Target: MmcQ/YjbR family DNA-binding protein, from bacteria. Sequence: MPRLKPLTRLRRLCLALPDAHEVEAWGAPTFRVKNRIFAMYAQPDNHHGAGREGVWIKAHAENQRLMVRAEPKRYFVPPYVGPKGWVGVFLDGPPAVDWETLGELLRDAWVATAPAKLRGRA

Starting binder, a 71-residue minibinder: MEEFLKELEDRAKELKSQGKSAEEIVDALALMVVIKQKDLDYKSSDEEADFLDTAQKKLDALLKIIRFMNQ

In silico complex, binder last:
């Protein structure tokens, strides 16, 4: 049984990335590097989550399509930004969230988003 | 950025001509800003990122005020 709320755990993963910071936008936490958004939390309300708790993560369109097709109970096409290659990850199971894989997705999103000079630094 | 500001203005005028409320208009503009922010990547300038962040914060604040006044 998880002891932390999904948002708390999501924050830990996102904010551990170099120079990551959180800004609320349009009623939802967004996770950013140099004000570029790499992930956005979606509550199970109106236009953010459509009744499900999730996180929208910057990805590539090819990877998004493969992930959603392979595991539609874990991944979805988020509203508005799905055509831009973002992938949604359900946080409100079942199945239980694979937090290790989610961390890898968030790191990849950060790499795709962060200015090049930040990516070359330890 | 001047092109995007024009798009926001044109969208607001269009929605106003359709009889949309202030809340509906500001919500639609805030969505446009968020969608534009999600296009930012490693190639984007810090100036564009900061501009969109400022626009998002102003629209979010305005939306909160409108919703409070409509209670």
């Amino acid at each position: 049984m998880p002891r932390l709320k999904p948002l708390t755990r999501l924050r830990r993963l996102c904010l551990a990335l170099p120079d990551a910071h959180e800004v609320e936008a349009w009623g939802a936490p967004t996770f950013r590097v140099k004000n570029r958004i790499f992930a956005m939390y979606a509550q199970p309300d109106n236009h953010h989550g459509a009744g499900r708790e999730g996180v929208w993560i910057k990805a590539h369109a090819e990877n998004q399509r493969l992930m959603v097709r392979a595991e539609p109970k874990r991944y979805f096409v988020p509203p508005y930004v799905g055509p831009k290659g973002w992938v949604g990850v359900f946080l409100d199971g079942p199945p239980a969230v694979d937090w290790e894989t989610l961390g890898e997705l968030l790191r990849d999103a950060w790499v795709a988003t962060a200015p090049a000079k930040l990516r070359g630094r330890a | 950025m001047e092109e995007f500001l024009k798009e926001l203005e044109d969208r607001a005028k269009e929605l106003k001509s359709q009889g949309k409320s202030a809340e509906e208009i500001v919500d639609a503009l805030a969505l446009m800003v968020v969608i534009k922010q999600k296009d930012l990547d490693y190639k984007s300038s810090d100036e564009e990122a900061d501009f969109l962040d400022t626009a998002q914060k102003k629209l979010d604040a305005l939306l909160k005020i409108i919703r409070f006044m409509n209670q």

Every structure and every binding outcome below is computed; none has been measured.

## Round 1: K43N

**Problem.** The starting design is the first "best design so far". Its Lys43 sits in the loop between helices 2 and 3 and has no lasting contact with the target. Sort K43N into one of three bins: stronger binder, weaker binder, or no change.

**Solution.** Stronger binder, by prediction, so K43N is carried forward. Asn43 makes no lasting contact either, and the binder's Val34 even gives up its packing on the target's Trp26. The contacts therefore don't explain the gain. One possible reason is charge: the target's surface here is rich in Lys and Arg, and the mutation removes a positive charge from the binder.

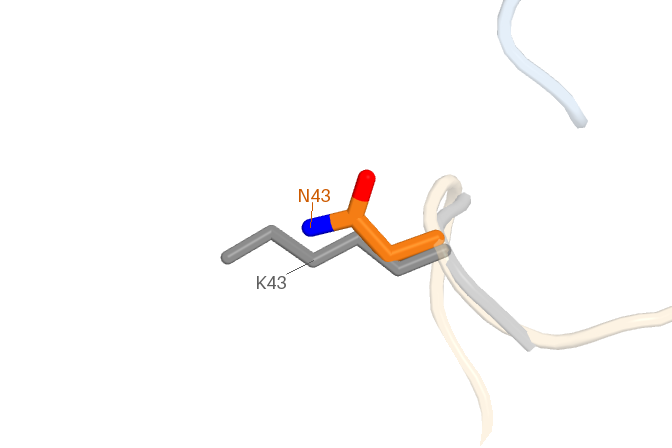
Close-up of K43N, with the old side chain in gray and the new one in orange; target residues would be blue, but none is close enough to be drawn. These views use one predicted model apiece and draw its polar contacts as dashes; the text counts only contacts that most of the models share.

## Round 2: V34L + A49F

**Problem.** Val34, in helix 2, packs against the target's Ala25 and Met40. Ala49, in helix 3, packs against the target's Asn35. How would V34L + A49F change the interaction with the target?

**Solution.** It would weaken it severely, according to the prediction, and the best design so far stays as it was. The model no longer places the binder with confidence, so no new contacts can be read for Leu34 or Phe49. Both new side chains are larger, and Phe is much larger than Ala, so crowding is a plausible cause. The round can't say which mutation matters more.

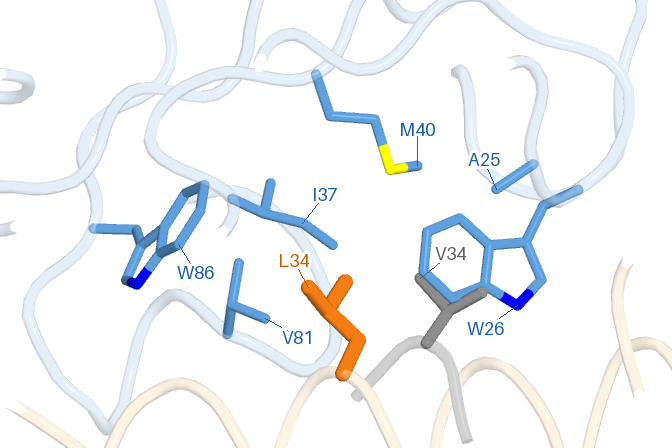
Close-up of V34L, with target residues Ala25, Trp26, Ile37, Met40, Val81 and Trp86.

## Round 3: L40E + D60Y

**Problem.** Leu40, in the loop, packs on the target's Arg36, and its backbone hydrogen-bonds to the target's Lys58. Asp60, in helix 3, uses its side chain to hydrogen-bond to the backbone of the target's Trp26. Suppose the best design so far acquires L40E + D60Y: which direction would binding move?

**Solution.** Sharply downward, most likely. The predicted complex loses its definition, and neither Glu40 nor Tyr60 has a contact that can be trusted. The pair replaces a greasy residue with a charged one and a small acid with a bulky aromatic. Either change could plausibly hurt, and the two are not separated here. Neither is kept.

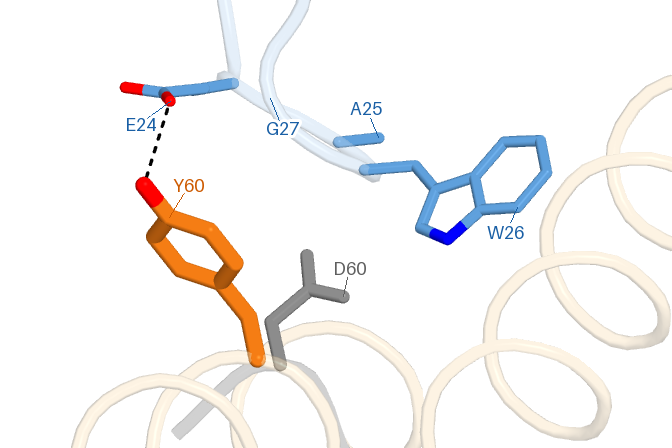
Close-up of D60Y, with target residues Glu24, Ala25, Trp26 and Gly27.

## Round 4: A30S + K38R

**Problem.** Both residues are in helix 2. Ala30 only grazes the target's Trp26. Lys38 packs among the target's Met40, Trp56, Val81 and Trp86, and its backbone hydrogen-bonds to Lys58. True or false: compared with the best design so far, A30S + K38R changes binding to the target very little.

**Solution.** True, as far as the prediction goes, and the pair is not carried forward. Ser30 now packs on Trp26. Arg38 keeps the backbone bond to Lys58, adds a side-chain hydrogen bond to the backbone of Tyr80, and packs on Val81, Lys84 and Trp86. It also brings its positive charge close to that of Lys84. Elsewhere, the binder's Asp39 loses its packing on Lys84 and Asp41 loses its backbone bond to Arg36. Gains and losses may simply offset each other.

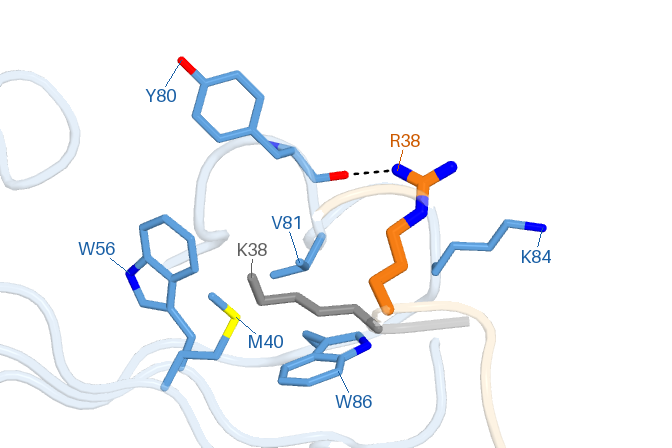
Close-up of K38R, with target residues Met40, Trp56, Tyr80, Val81, Lys84 and Trp86.

## Round 5: S45L

**Problem.** Ser45 lies at the loop leading into helix 3, close to the target's Arg36 but with hardly any contact. Quick sanity check on S45L: gain, loss, or wash?

**Solution.** Loss, and a large one in the prediction. The best design so far is unchanged. No reliable binding position emerges for the Leu45 variant, so there are no new contacts to compare. The old residue's contacts were too slight to explain such a drop. Perhaps the larger side chain doesn't fit in this stretch of the binder.

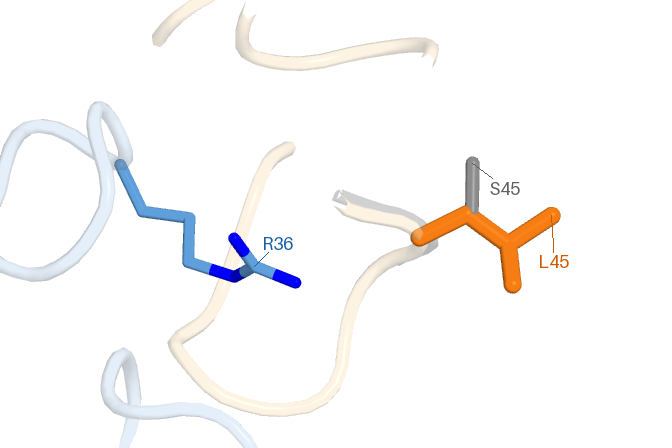
Close-up of S45L, laid onto the earlier design's pose, with target residue Arg36.

## Round 6: D53E

**Problem.** Asp53, in helix 3, forms a salt bridge with the target's Arg32 and packs on Asn35. Glu carries the same charge on a longer side chain. Sort D53E into one of three bins: stronger binder, weaker binder, or no change.

**Solution.** Weaker binder, by a wide margin in the prediction, so Asp53 stays. The model can't settle on a binding position, and the salt bridge can't be confirmed for Glu53. Since the charge is unchanged, the added length is the likely problem.

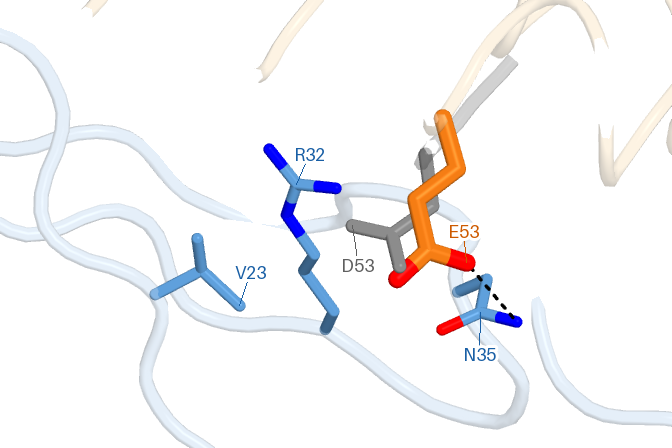
Close-up of D53E, with target residues Val23, Arg32 and Asn35.

## Round 7: L31S + S45E

**Problem.** Leu31, in helix 2, packs on two aromatic residues of the target, Trp26 and Tyr80. Ser45 again sits beside Arg36 with little contact. How would L31S + S45E change the interaction with the target?

**Solution.** It would weaken it greatly, the model predicts, and neither mutation is kept. The position of the complex becomes uncertain, leaving no dependable contacts for Ser31 or Glu45. Ser is smaller and more polar than Leu, a poor match for two aromatic rings, but this round can't separate that effect from S45E.

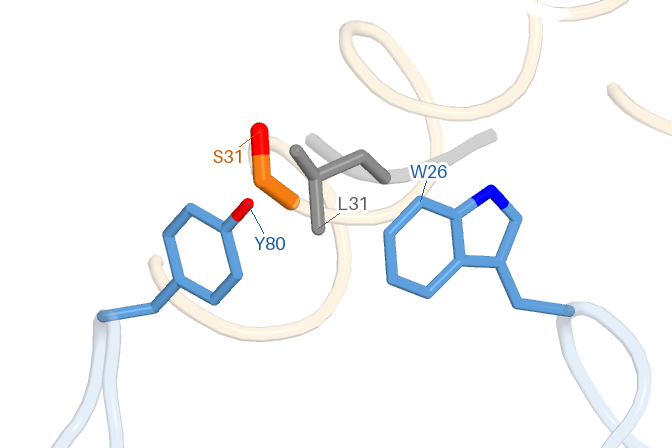
Close-up of L31S, laid onto the earlier design's pose, with target residues Trp26 and Tyr80.

## Round 8: D27G + L31M

**Problem.** Asp27, in helix 2, hydrogen-bonds to the target's Trp26 through its side chain. Leu31, one turn further along, packs on Trp26 and Tyr80. If the best design so far acquires D27G + L31M, which way does binding move?

**Solution.** Far downward, most likely, so both original residues remain. Here the contacts can still be read, and they look much the same. Met31 packs on Trp26 and Tyr80 as Leu31 did, and Gly27 still bonds to Trp26, though now through its backbone. The contacts alone don't account for so large a loss. Gly is known to loosen helices, which may contribute.

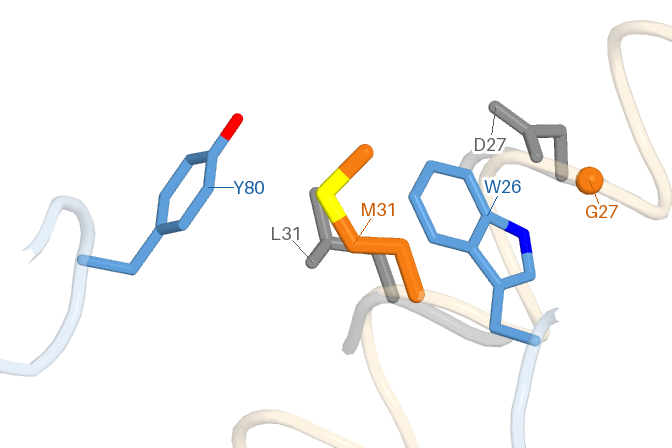
Close-up of L31M and D27G, with target residues Trp26 and Tyr80.

## Round 9: Q37L + D46N

**Problem.** Gln37, in helix 2, packs on the target's Ile37. Asp46, in helix 3, forms a salt bridge with the target's Arg36. True or false: compared with the best design so far, Q37L + D46N changes binding to the target very little.

**Solution.** False; binding is predicted to deteriorate badly, and the pair is dropped. The model gives no trustworthy arrangement for Leu37 or Asn46. Asn has no charge, so it can't form the salt bridge that Asp46 made with Arg36. That is a reasonable suspect, though Q37L was changed at the same time.

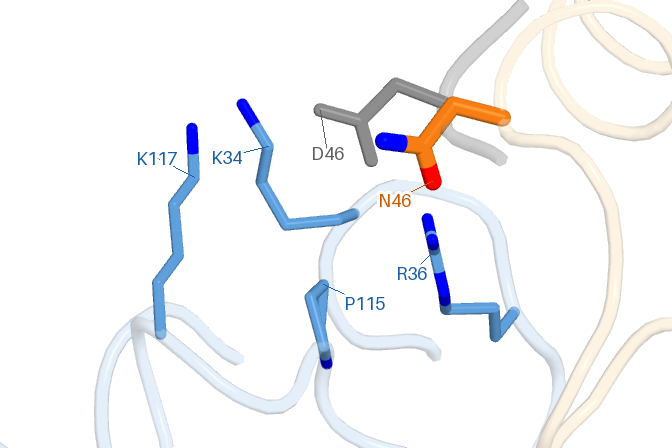
Close-up of D46N, laid onto the earlier design's pose, with target residues Lys34, Arg36, Pro115 and Lys117.

## Round 10: D41N + S45G

**Problem.** Asp41, in the loop, hydrogen-bonds to the target's Arg36 through its backbone. Ser45 is the near neighbor of Arg36 met before. Quick sanity check on D41N + S45G: gain, loss, or wash?

**Solution.** Loss, again a large one by prediction, and neither mutation is carried forward. The binder's placement is too uncertain to show what Asn41 or Gly45 touches. D41N removes a negative charge near a positive target residue, while S45G may make the loop more flexible. Either could matter, and the round doesn't tell them apart.

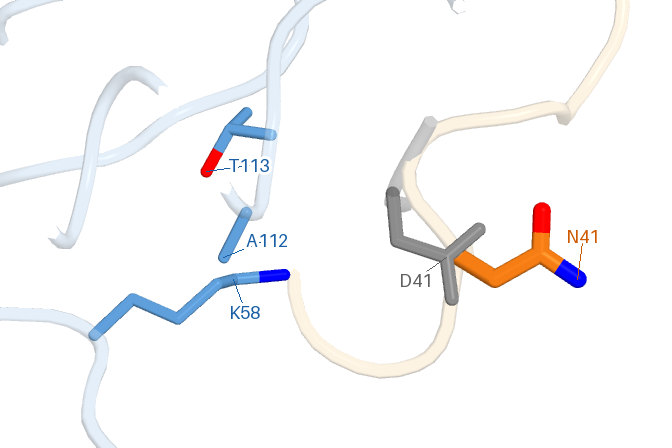
Close-up of D41N, laid onto the earlier design's pose, with target residues Lys58, Ala112 and Thr113.

## Round 11: D50L

**Problem.** Asp50, in helix 3, hydrogen-bonds to the target's Asn35 through its side chain. Sort D50L into one of three bins: stronger binder, weaker binder, or no change.

**Solution.** Weaker binder, the prediction says, though the drop is smaller than in the rounds just before. Asp50 stays. Leu50 makes no lasting contact with the target, while the binder's Asp27 picks up a backbone hydrogen bond to Trp26. The likely reason is polarity: Leu's side chain can't hydrogen-bond to Asn35.

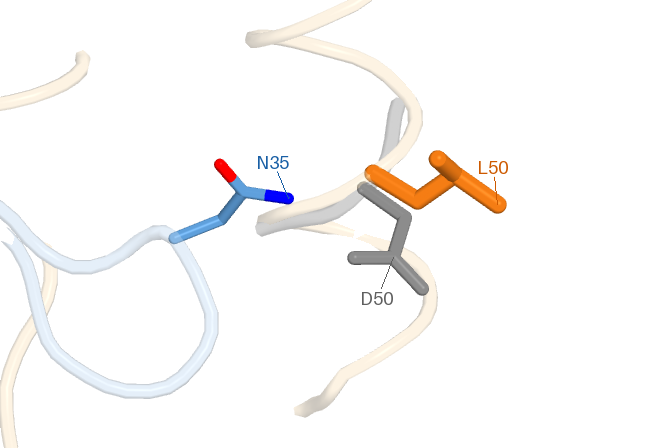
Close-up of D50L, with target residue Asn35.

## Round 12: D27Q + K57N

**Problem.** Asp27, in helix 2, has its side-chain hydrogen bond to the target's Trp26. Lys57, in helix 3, comes near the target's Val23 with almost no contact. How would D27Q + K57N change the interaction with the target?

**Solution.** It would weaken it markedly, by prediction, and the best design so far stands. No clear binding position survives from which to read contacts for Gln27 or Asn57. Gln can still hydrogen-bond, but it is longer than Asp and uncharged, which may not suit the spot beside Trp26. K57N could also share the blame.

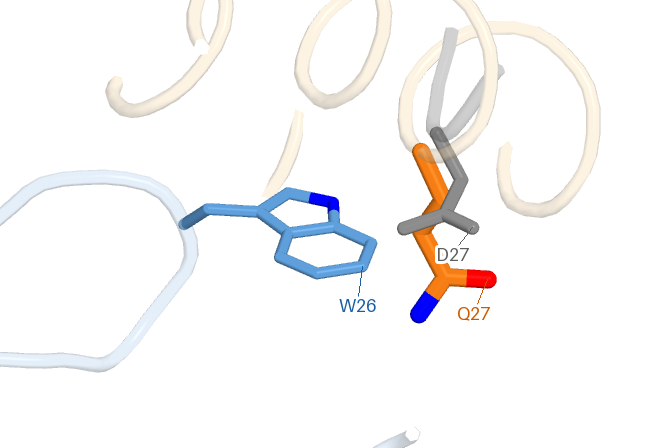
Close-up of D27Q, with target residue Trp26.

## Round 13: V34F + S45V

**Problem.** Val34 packs on the target's Ala25 and Met40 from helix 2. Ser45 sits near Arg36. Picture the best design so far with V34F + S45V: which direction would binding move?

**Solution.** Steeply downward, most likely, so both mutations are rejected. The modelled complex is again too poorly defined to assign contacts to Phe34 or Val45. Both side chains grow, so crowding is possible at either site. S45L did similar damage on its own, so the loss can't be pinned on V34F.

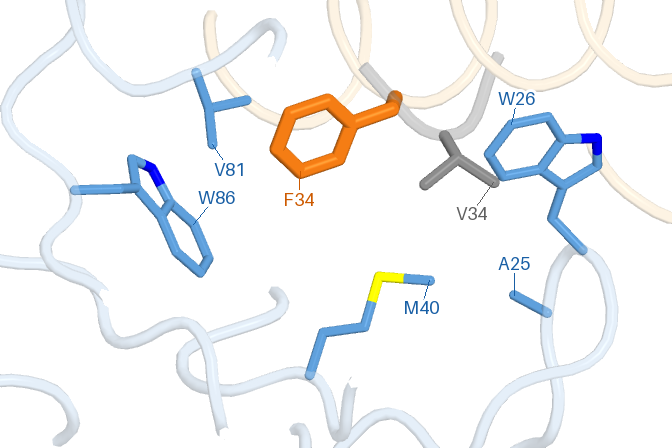
Close-up of V34F, laid onto the earlier design's pose, with target residues Ala25, Trp26, Met40, Val81 and Trp86.

## Round 14: S45E

**Problem.** Round 7 paired S45E with L31S. Here it stands alone, placing a negative charge near the target's positive Arg36, which Ser45 hardly touches. True or false: compared with the best design so far, S45E changes binding to the target very little.

**Solution.** False; binding deteriorates heavily in the prediction, and Ser45 stays. The attractive charge pairing doesn't show up, because the model finds no secure position for the binder. As with S45L, the larger side chain may be the trouble. S45E alone is also enough to account for a large loss in round 7.

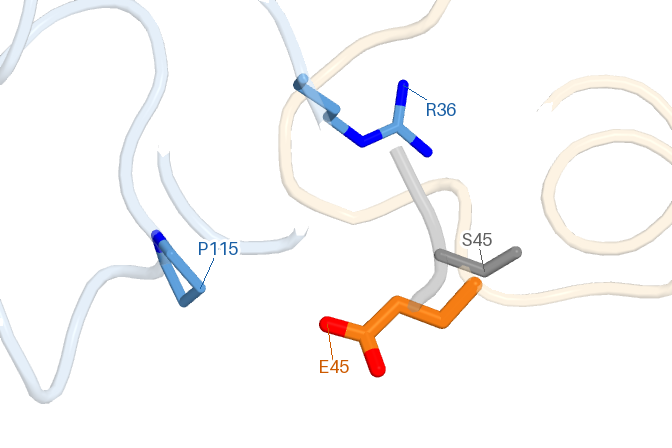
Close-up of S45E, with target residues Arg36 and Pro115.

## Round 15: L31E + D41E

**Problem.** Leu31 packs on the target's Trp26 and Tyr80. Asp41 holds Arg36 through a backbone hydrogen bond. Quick sanity check on L31E + D41E: gain, loss, or wash?

**Solution.** Loss, predicted to be large, and the pair goes no further. The interface can't be resolved well enough to give contacts for either Glu. A charged side chain is a poor replacement for Leu between two aromatic residues, but D41E may be just as harmful. This round leaves that open.

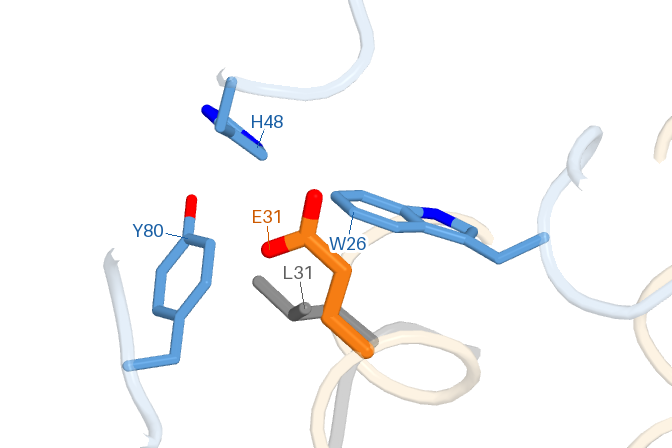
Close-up of L31E, laid onto the earlier design's pose, with target residues Trp26, His48 and Tyr80.

## Round 16: A30S + D39S

**Problem.** Both residues are in helix 2. Ala30 grazes the target's Trp26. Asp39 packs on the target's Lys84 and forms a salt bridge with it. Sort A30S + D39S into one of three bins: stronger binder, weaker binder, or no change.

**Solution.** Stronger binder, by prediction, so both mutations join K43N in the best design so far. Ser30 still only grazes Trp26, and Ser39 just reaches Lys58. The salt bridge is gone, and Val34 no longer packs on Met40, while the binder's Lys38 gains packing on Ile37. On balance these contacts don't explain the improvement, and the two mutations can't be credited separately.

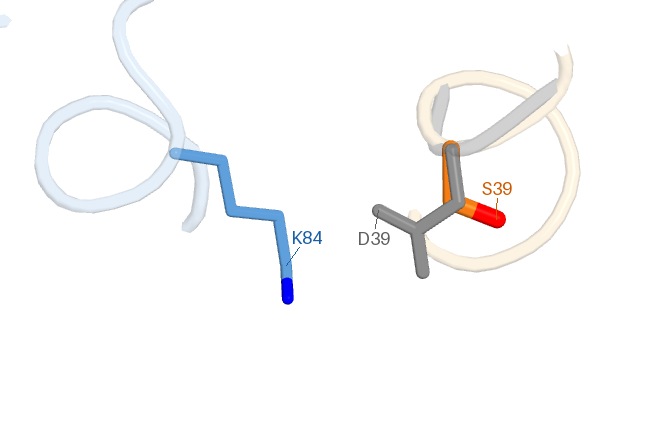
Close-up of D39S, with target residue Lys84.

## Round 17: L31A

**Problem.** Leu31 still packs on the target's Trp26 and Tyr80, and this time it changes alone. How would L31A change the interaction with the target?

**Solution.** It would weaken it, the prediction suggests, clearly but not drastically. Leu31 stays. Ala31 still packs on Trp26 but loses Tyr80. The simplest reading is size: Ala is too small to cover both aromatic residues.

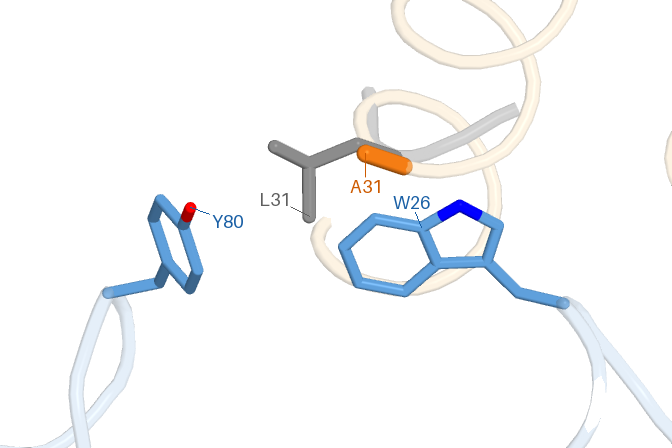
Close-up of L31A, with target residues Trp26 and Tyr80.

## Round 18: D41E

**Problem.** Asp41, whose backbone hydrogen-bonds to the target's Arg36, now changes alone. In a hypothetical where the best design so far acquires D41E, which direction would binding move?

**Solution.** Downward, most likely, and by a lot, so Asp41 is kept. The model loses its grip on how the binder sits, and the bond to Arg36 can't be confirmed. The charge is the same, so the extra length of Glu may disturb the loop.

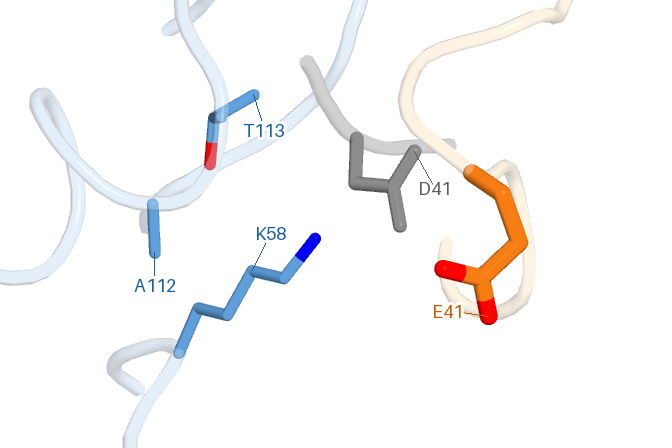
Close-up of D41E, with target residues Lys58, Ala112 and Thr113.

## Round 19: K38M

**Problem.** In the best design so far, Lys38 packs on the target's Ile37, Met40, Val81 and Trp86, and its backbone hydrogen-bonds to Lys58. True or false: compared with that design, K38M changes binding to the target very little.

**Solution.** False; binding improves greatly in the prediction, and K38M is carried forward. Met38 keeps all of those contacts, including the backbone bond, and adds packing on Trp56. The likely reason is polarity: an uncharged, greasy side chain suits this largely hydrophobic pocket better than a charged one. K38R, which kept the charge, came with no gain in round 4.

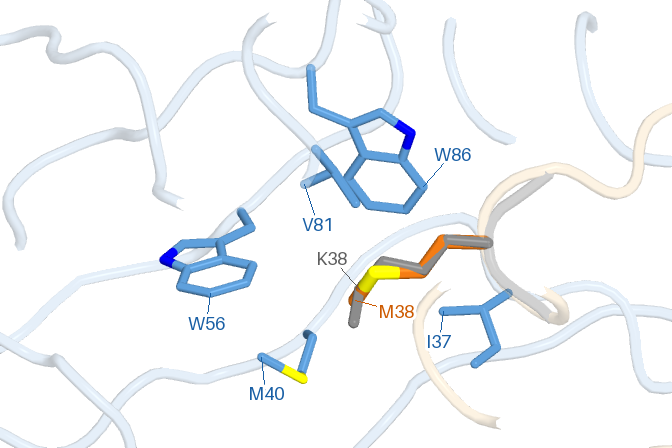
Close-up of K38M, with target residues Ile37, Met40, Trp56, Val81 and Trp86.

## The design that results

The overall best is the round 19 design, which carries K43N, A30S, D39S and K38M. It is predicted to bind far better than the starting design. Its sequence: MEEFLKELEDRAKELKSQGKSAEEIVDALSLMVVIKQMSLDYNSSDEEADFLDTAQKKLDALLKIIRFMNQ

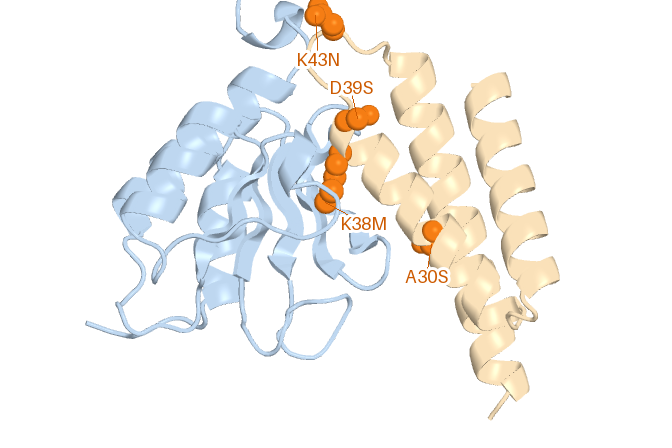
The whole final complex, with the target in pale blue, the binder in pale orange, and the side chains that differ from the start as orange spheres.

## What this target wants from a binder

The predictions favor a greasy face on helix 2. Position 38 matters most there: it wants an uncharged, hydrophobic side chain such as Met among Ile37, Met40, Trp56, Val81 and Trp86 of the target. Position 31 wants something large enough to cover Trp26 and Tyr80. Leu does this and Ala falls short; Ser, Glu and Met were tried only alongside other mutations. Val34 is best left alone, though its larger replacements were never tested by themselves.

Helix 3 wants short acidic side chains facing the target's Arg and Asn residues. Asp53 pairs with Arg32, and even Glu fails there. Asp50 serves Asn35 better than Leu does. Asp46, which pairs with Arg36, and Asp60, which bonds to the backbone of Trp26, look worth keeping, but their evidence comes from paired mutations.

The loop between these helices tolerates little. Asp41 should not become Glu, and Ser45 should not become Leu or Glu, even though Ser45 itself hardly touches the target. Position 43 is an exception, where Asn is favored over Lys.

Above all, the predictions advise against longer side chains in the loop and at Asp53, and against leaving a charge in the pocket at position 38. A salt bridge is not always worth protecting either: the design improved when Asp39 lost its bond to Lys84, though A30S came with that change.